# Side-chain substitutions in an antibody Fv against a carrier domain

The target, a carrier domain-containing protein from Alphaproteobacteria, presented a chemically mixed site: two helical stretches and the loop between them, with small and aromatic hydrophobic side chains lying close to several glutamates. A binder had to cover the nonpolar surface while leaving those carboxylates either solvated or paired with polar partners. All structures and binding outcomes described here came from computation, and none was measured.

Target sequence: MASDKGEAEITAWCVAHLAKGLRRPAEKIDPQAKFTRLGVDSAMAVYLVAELEEWLGRELAPELAFEYPTIATLARHLAGEPD

Starting Fv: VH: EVQLQQSGPELVKPGASVKMSCKASGYTFTSWYMHWVKQKPGQGLEWIGYINPKKGKTKYNEKFKGKATLTSDKSSSTAYMELSSLTSEDSAVYYCARLSSPFYWGQGTLVTVSA VL: DIVMTQSPATLSVTPGDRVSLSCRASQSVLAILHWYRQKSHESPRLLIKYATTLHSGIPSRFSGSGSGSDFTLSINSVEPEDVGVYYCQNYPMRTATFGSGTKLEIK

Co-folded model of the target and the binder:
Amino acid sequence: MASDKGEAEITAWCVAHLAKGLRRPAEKIDPQAKFTRLGVDSAMAVYLVAELEEWLGRELAPELAFEYPTIATLARHLAGEPD
Amino acid sequence: EVQLQQSGPELVKPGASVKMSCKASGYTFTSWYMHWVKQKPGQGLEWIGYINPKKGKTKYNEKFKGKATLTSDKSSSTAYMELSSLTSEDSAVYYCARLSSPFYWGQGTLVTVSA
Amino acid sequence: DIVMTQSPATLSVTPGDRVSLSCRASQSVLAILHWYRQKSHESPRLLIKYATTLHSGIPSRFSGSGSGSDFTLSINSVEPEDVGVYYCQNYPMRTATFGSGTKLEIK
Repeated sequence: MASDKGEAEITAWCVAHLAKGLRRPAEKIDPQAKFTRLGVDSAMAVYLVAELEEWLGRELAPELAFEYPTIATLARHLAGEPD
Repeated sequence: EVQLQQSGPELVKPGASVKMSCKASGYTFTSWYMHWVKQKPGQGLEWIGYINPKKGKTKYNEKFKGKATLTSDKSSSTAYMELSSLTSEDSAVYYCARLSSPFYWGQGTLVTVSA
Repeated sequence: DIVMTQSPATLSVTPGDRVSLSCRASQSVLAILHWYRQKSHESPRLLIKYATTLHSGIPSRFSGSGSGSDFTLSINSVEPEDVGVYYCQNYPMRTATFGSGTKLEIK
């Protein structure tokens, strides 16, 4: 239940969340671009993971955004993570 | 709301073992790691380790390997810590806690080791 | 292992003072730094999360700043209920490291 979000849903959530945070249209948020190219600094990346764990209802390592430095790789990891 | 309710104080003899509990309510117990923290009287906070209640995976501060054993019971939403081979250095308050958002701490369990 | 060093160890102040408490990490950390206050005979209470974010329900006189290896907790006007020990905490890879603590006292 708490981890039934799929890769596509997590991707869309991250795009929408960063679009708001960066004040950009969602279509300008490339899920394949590294967070640094999107203008996401370290604090924003850590906060993104904190928001994701609250939304997913399970604990996430804050360092995930640096191990998986694009929305696409992060979302794939989270959708496939066995816990 | 979220509560971490810990078991009552323990007065124990050197060489014995003690097992304390931490009952969680108000959130999905298996979705979040449970941490344990030691605080000797008048001293700072010292991390003992965590348990992932979903899979039972644990990680310990090297200092507490062989001293502390962390377990949990999903059906009762309760985490446990057992301390073995007690000495006076183990006299402390022991907290269970969530150390990530949302953050919560139990009220502490006082362990007094006295000959 | 990361060591978190807090200074000063003890700070004696008068109500209304502006104070700053320092937390220094032995190596650079990723804003995964939290601040707690612990009153006598109580559990720690979260004040600031992720270096700068005020926790819900915490008075606005508390603020956090810093990055990398140097972090500061500020109280812009100390009140008597702020007496206690303040700890910083880093959380690398779901492990925890606590600072040495700063005891705040009222003169």

HC and LC denote the antibody's heavy and light chains, and numbering runs sequentially along each chain rather than by an antibody scheme. In the starting model, HC S31, W32 and Y33 lay along the target loop at G57–E59, while HC S100 and LC Y91 hydrogen-bonded to target E59. LC L30, I32 and Y50 together covered target V46, A50, P62, E63 and F66. Each step was built on and compared with the reference, the best design up to that point.

Step 1. LC P92L was predicted to boost binding. The proline in CDR-L3 had only grazed target E63, whereas leucine packed against it, and LC T53 gained a contact with target Y47. Leucine can reach the nonpolar stem of a glutamate side chain, and replacing proline also frees the backbone, so either effect may have contributed. This design became the reference.

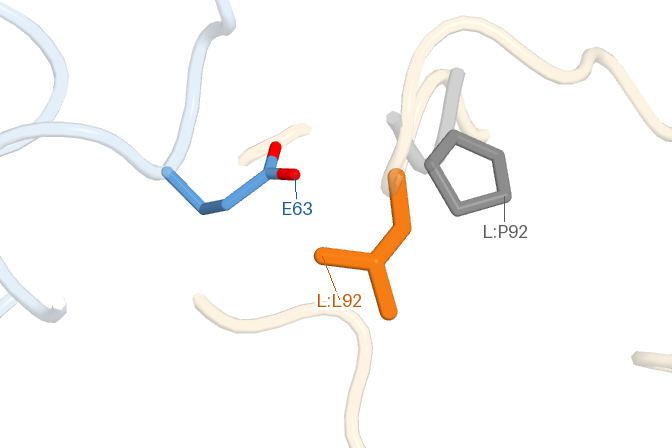
LC P92L beside target E63, with the old side chain in gray, the new one in orange and target residues in blue. Only one of the repeated predictions is pictured each time, with dashes for its possible hydrogen bonds; the text follows the consensus of the predictions, so the two can differ.

Step 2. With HC S100Q + LC I32L + LC Y91V, the modelled interaction became much weaker. HC S100 and LC Y91 had both hydrogen-bonded to target E59, and LC I32 had packed against target V46, P62 and E63. The variant could not be placed reliably, so its contacts were unknown. Valine cannot replace the tyrosine's hydrogen bond, but the three effects could not be separated.

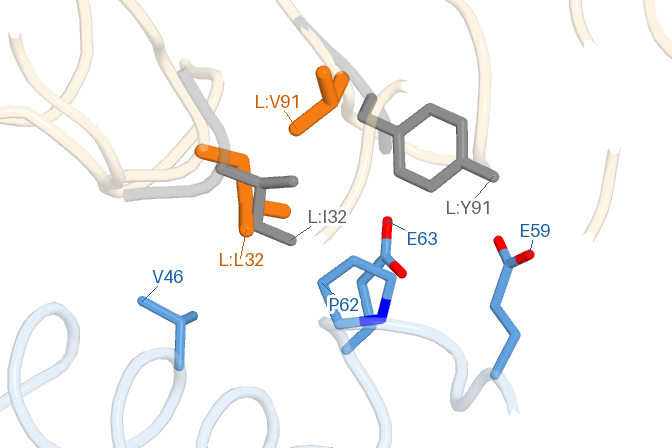
LC I32L and LC Y91V with target V46, E59, P62 and E63.

Step 3. LC A31G + LC L92I was predicted to diminish binding, and its position on the target was uncertain. In the reference, LC A31 in CDR-L1 rested on target A43 and V46, and LC L92 on target E63. Glycine removed a methyl group from a nonpolar contact, while isoleucine moved a branch closer to the backbone. Either could have loosened the fit.

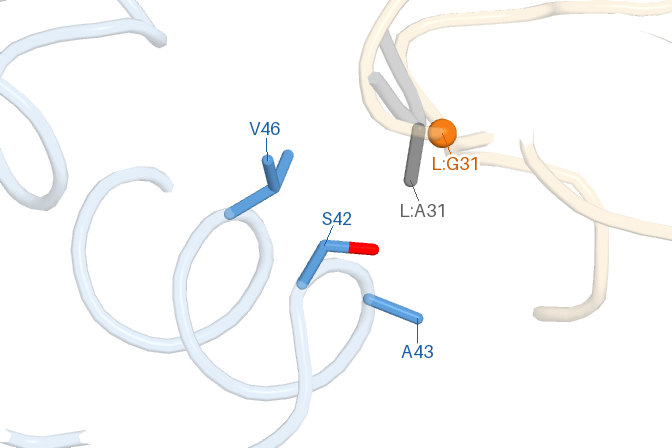
LC A31G with target S42, A43 and V46.

Step 4. LC Y91P weakened the modelled interaction. The CDR-L3 tyrosine had hydrogen-bonded to target E59 and packed against target P62, but proline lost the bond and scarcely reached P62. HC S100 gained packing on target E59, and HC K54 lost a hydrogen bond to the backbone of target D83. This single substitution suggested that the tyrosine's combination of ring and hydroxyl suited the position. The step 1 design remained the reference.

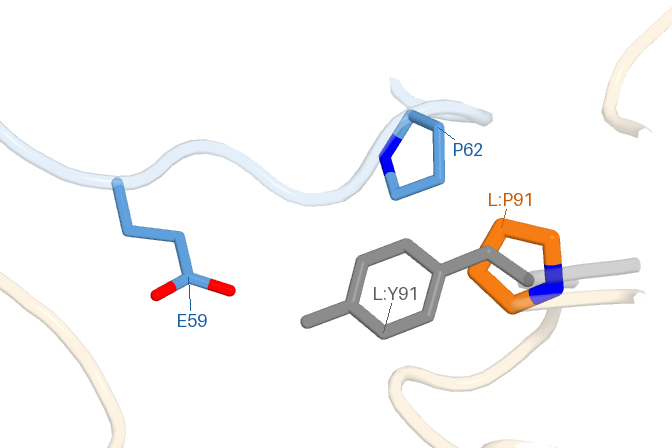
LC Y91P with target E59 and P62.

Step 5. LC L30V left predicted binding essentially unchanged. Valine kept the CDR-L1 contact with target F66 and added one with target S42, while LC I32 and L92 lost their packing on target E63. The position appeared to accept either aliphatic residue, and the packing on E63 seemed less important than step 1 alone implied. The substitution was not retained.

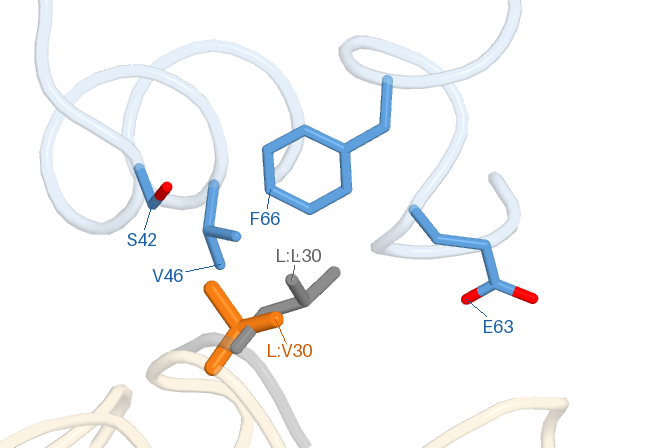
LC L30V with target S42, V46, E63 and F66.

Step 6. HC S31R made no appreciable difference to the modelled interaction. Like serine, arginine packed on target R58 and formed a backbone-to-backbone hydrogen bond with target E59. It added a salt bridge to target D83, and LC K49 formed another with target E54. HC S101 also gained packing on target E54, while LC I32 and L92 lost theirs on target E63. Exposed ion pairs often do little more than repay the cost of shedding water, which may explain why the reference stood.

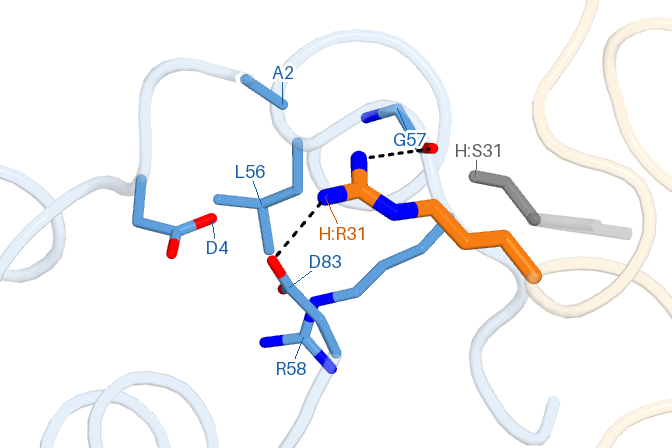
HC S31R with target L56, G57, R58 and D83 among the residues drawn.

Step 7. HC W32H + HC S100R + LC A31K was predicted to diminish binding sharply, and no dependable pose emerged. HC W32 had spanned target E53, G57, R58 and E59, a surface that the smaller histidine would be unlikely to cover. The other two substitutions put long cations where serine had bonded to target E59 and alanine had met target A43 and V46. Lost packing and crowding were both plausible, but neither was isolated.

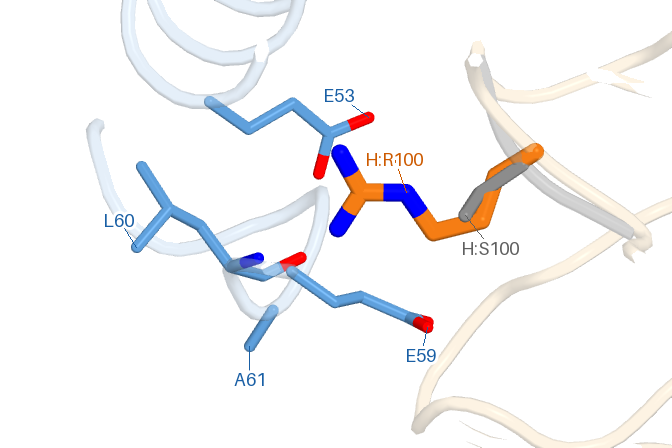
HC S100R, laid onto the reference pose, with target E53, E59, L60 and A61.

Step 8. For HC S31R + HC K54S, predicted binding stayed level with the reference. The arginine kept the contacts with target R58 and E59, and this time hydrogen-bonded to the backbone of target L56 and G57. Serine in CDR-H2 gave up the lysine's hold on target D83 and found no stable partner. Read alongside step 6, this suggested that contact with the target's C-terminus contributed little. Neither substitution was kept.

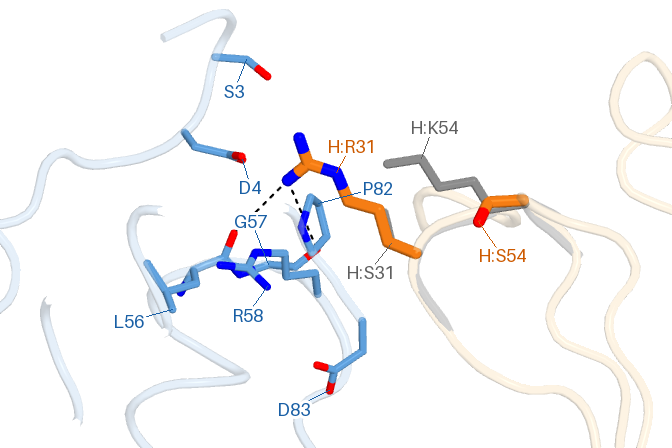
HC S31R and HC K54S with target L56, G57, R58, P82 and D83 among the residues drawn.

Step 9. LC R94L neither strengthened nor weakened the modelled interaction noticeably. The CDR-L3 arginine had formed a salt bridge with target E59 and packed on target A61. Leucine instead packed on target E59, A61 and P62, and HC K54 lost its hydrogen bond to target D83. Nonpolar contact apparently made up for the ion pair, and the reference kept its arginine.

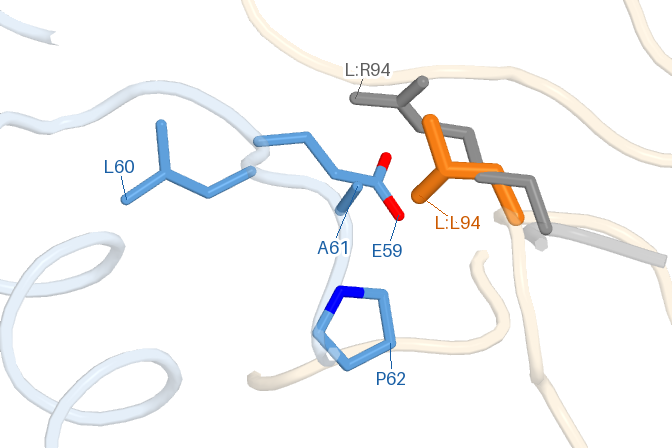
LC R94L with target E59, L60, A61 and P62.

Step 10. HC S31N + LC Y50S strengthened the modelled interaction. Asparagine preserved the serine's contacts and added a hydrogen bond to the backbone of target G57. In CDR-L2, tyrosine had packed on target V46 and A50, whereas serine lay against target V46 and Y47. HC S101 gained packing on target A50 and E54, as did HC S100 on target E59, while HC W32 lost target E53. Removing the ring may have let CDR-H3 settle against the helix, although neither substitution was tested alone. Both entered the reference.

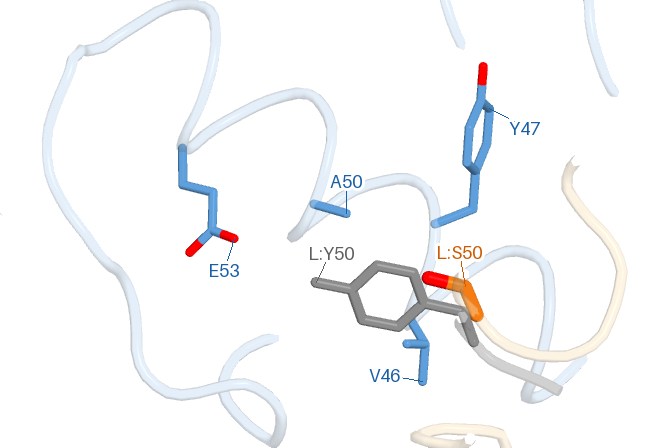
LC Y50S with target V46, Y47, A50 and E53.

Step 11. A weaker modelled interaction followed HC S100R + LC Y91W. Arginine formed a salt bridge with target E53, but both original hydrogen bonds to target E59 disappeared, and tryptophan only brushed target E59 and P62. HC S101 lost its packing on target A50 and its hydrogen bonds to target E53 and E54. New contacts from HC W32 to target E53 and HC K55 to target D83 did not compensate. The added bulk may have displaced CDR-H3, and the pair was dropped.

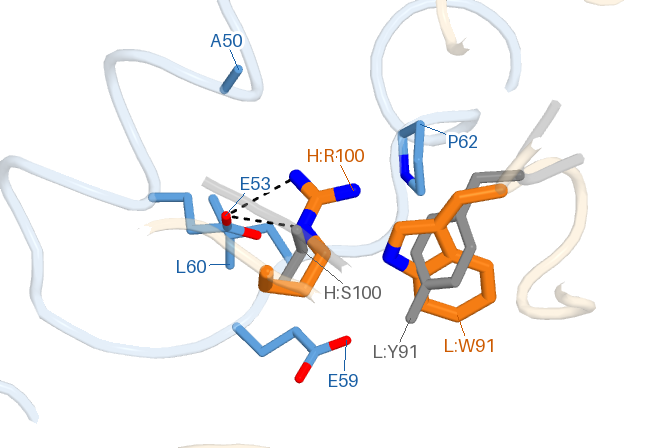
HC S100R and LC Y91W with target A50, E53, E59, L60 and P62.

Step 12. HC S100G + LC K49N + LC H55N was predicted to boost binding greatly. Glycine gave up the serine's contacts with target E59 and barely met target E53. At LC framework position 49, salt bridges to target E51 and E54 gave way to packing on target Y47, while LC position 55 made no lasting contact before or after. HC W32 regained target E53 and hydrogen-bonded to the backbone of target G57, but HC S101 lost target E54. These contacts did not readily explain so large a gain, though smaller, neutral residues may have allowed a closer fit. All three were carried forward, with no individual credit possible.

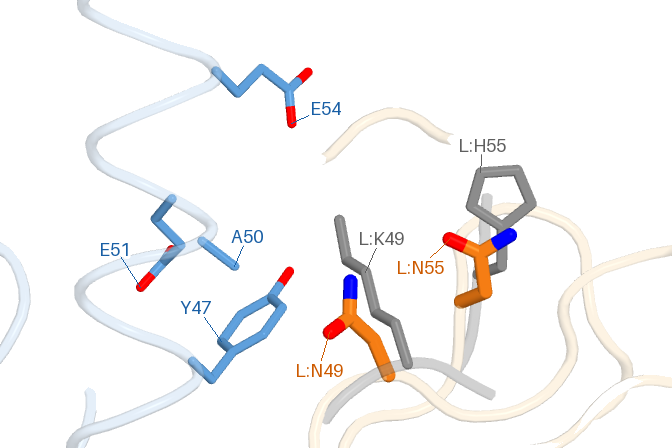
LC K49N and LC H55N with target Y47, A50, E51 and E54.

Step 13. Predicted binding fell steeply with HC G100D + HC S101G + LC S50I, and the model could not settle on a pose. Aspartate introduced a negative charge near target E53 and E59, where repulsion would be expected. Glycine removed the side chain of a residue that had packed on target A50 and E53, and isoleucine added bulk beside target V46 and Y47. Any of these could have contributed.

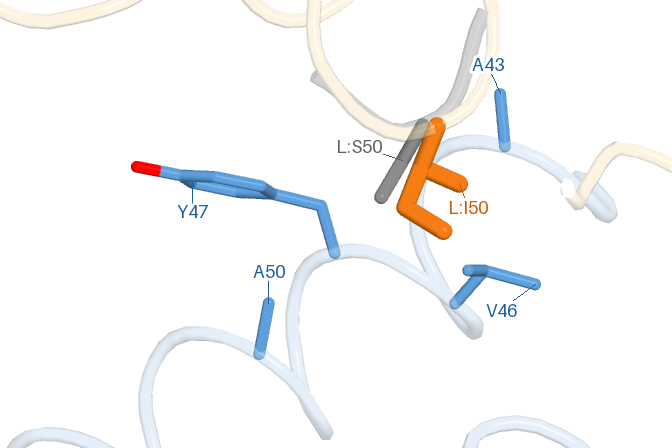
LC S50I, laid onto the reference pose, with target A43, V46, Y47 and A50.

Step 14. HC S101Q made the modelled interaction stronger. Glutamine retained the serine's packing on target A50 and E53 and its backbone hydrogen bond to E53. It also reached target E54, packing against it and forming a hydrogen bond. The neutral amide appeared to have the right length to engage this carboxylate without disturbing its neighbours, and the design became the reference.

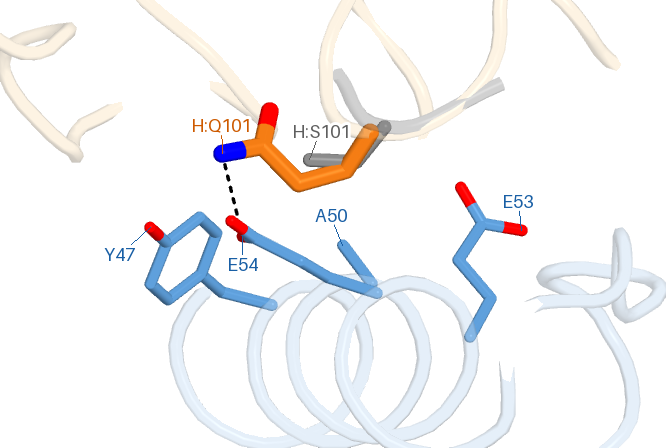
HC S101Q with target Y47, A50, E53 and E54.

Step 15. HC P102I + LC S50I + LC A51G produced a much weaker modelled interaction. HC P102 had packed on target E54, but isoleucine only skimmed target E53. LC I50 contacted the same target V46 and Y47 as serine, and LC G51 lost a marginal contact with target A43. HC Q101 let go of target E54 and HC W32 lost its bond to target G57, although LC M93 gained packing on target E63. The proline may have held CDR-H3 in shape, but its role was not isolated.

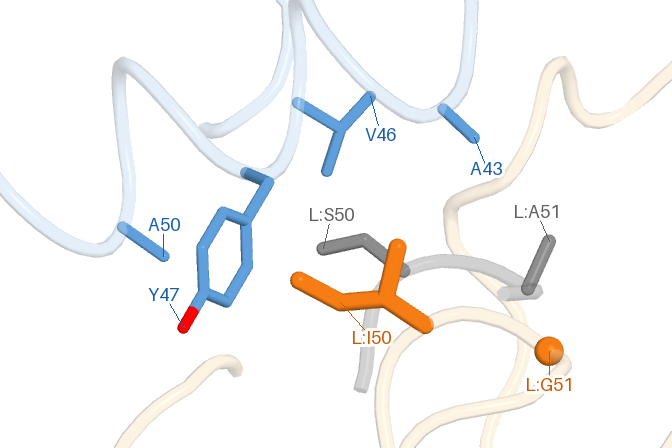
LC S50I and LC A51G with target A43, V46, Y47 and A50.

Step 16. HC Q101R was predicted to diminish binding severely. Arginine kept the glutamine's packing and backbone hydrogen bond, formed a salt bridge with target E54, and both packed on and hydrogen-bonded to target Y47. LC N49 lost its contact with target Y47, while LC A31 gained one with target V46. The contacts alone did not account for the outcome. One possibility was that the large guanidinium group was costly to bury and crowded out LC N49.

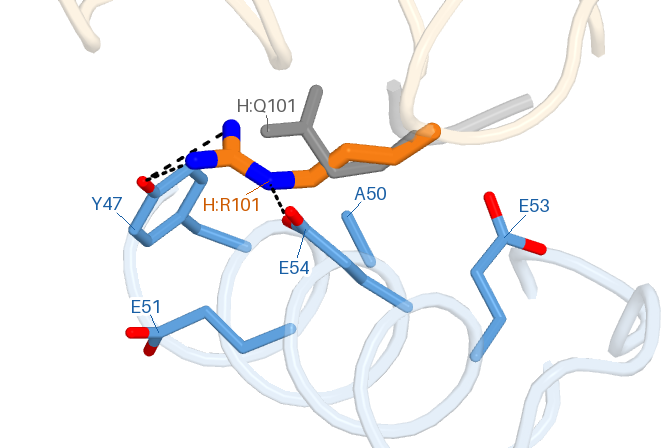
HC Q101R with target Y47, A50, E51, E53 and E54.

Step 17. The modelled interaction weakened with LC S50T. Threonine added target A43 to the serine's contacts with target V46 and Y47, but LC T52 lost target A43 and LC Y91 lost target P62. One extra methyl group seemed enough to shift the light chain, consistent with the poorer predictions for both designs carrying isoleucine here. Serine was retained.

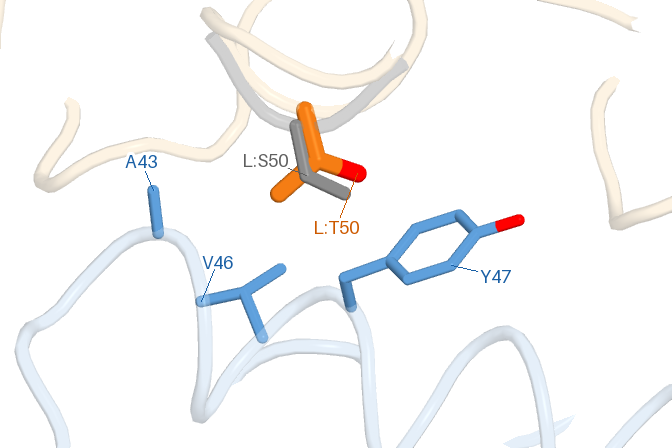
LC S50T with target A43, V46 and Y47.

Step 18. LC I32Y + LC T52S + LC Y91K led to a large drop in predicted binding. LC Y32 packed on target V46, P62 and F66 and hydrogen-bonded to the backbone of P62 and E63, while LC S52 largely withdrew from target A43. LC K91 formed a salt bridge with target E59 but lacked the tyrosine's packing on P62. LC A31 gained target V46, yet LC L92 and M93 lost target E63 and HC Q101 lost packing on target E53. The new polar contacts apparently could not offset these losses, whose source was not isolated.

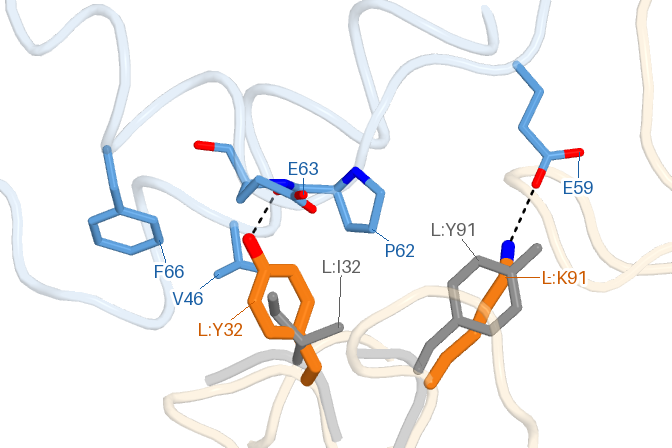
LC I32Y and LC Y91K with target V46, E59, P62, E63 and F66.

The step 14 design was the best overall, with a confidently modelled interface and much stronger predicted binding than the starting Fv. It carried HC S31N + S100G + S101Q and LC K49N + Y50S + H55N + P92L.

Final Fv: VH: EVQLQQSGPELVKPGASVKMSCKASGYTFTNWYMHWVKQKPGQGLEWIGYINPKKGKTKYNEKFKGKATLTSDKSSSTAYMELSSLTSEDSAVYYCARLGQPFYWGQGTLVTVSA VL: DIVMTQSPATLSVTPGDRVSLSCRASQSVLAILHWYRQKSHESPRLLINSATTLNSGIPSRFSGSGSGSDFTLSINSVEPEDVGVYYCQNYLMRTATFGSGTKLEIK

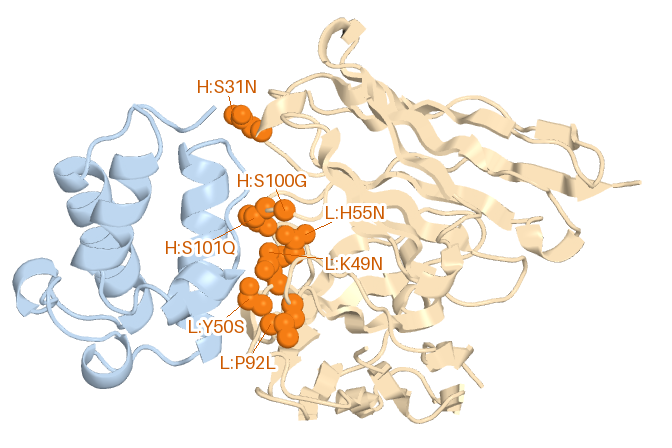
The final complex, with the target in pale blue, the binder in pale orange and side chains that differ from the start as orange spheres.

The predictions favored a close fit built largely from neutral side chains. Along the target's G57–E59 loop, the interface rested on backbone hydrogen bonds from HC N31, W32 and Y33, with the tryptophan providing broad packing. Tyrosine at LC 91 joined target E59 to P62, and every design that replaced it fared worse. Aliphatic residues at LC 30, 31, 32 and 92 covered target A43, V46, P62, E63 and F66. Against the helix bearing target Y47, A50, E53 and E54, the clearest preferences were glutamine at HC 101 and serine at LC 50. Glycine at HC 100 and asparagine at LC 49 were favored only as part of a combination.

The predictions argued against branched side chains at LC 50, arginine at HC 101 and, on the evidence of combined substitutions, large or charged residues at HC 100. Despite the site's many glutamates, no design that introduced arginine or lysine improved predicted binding.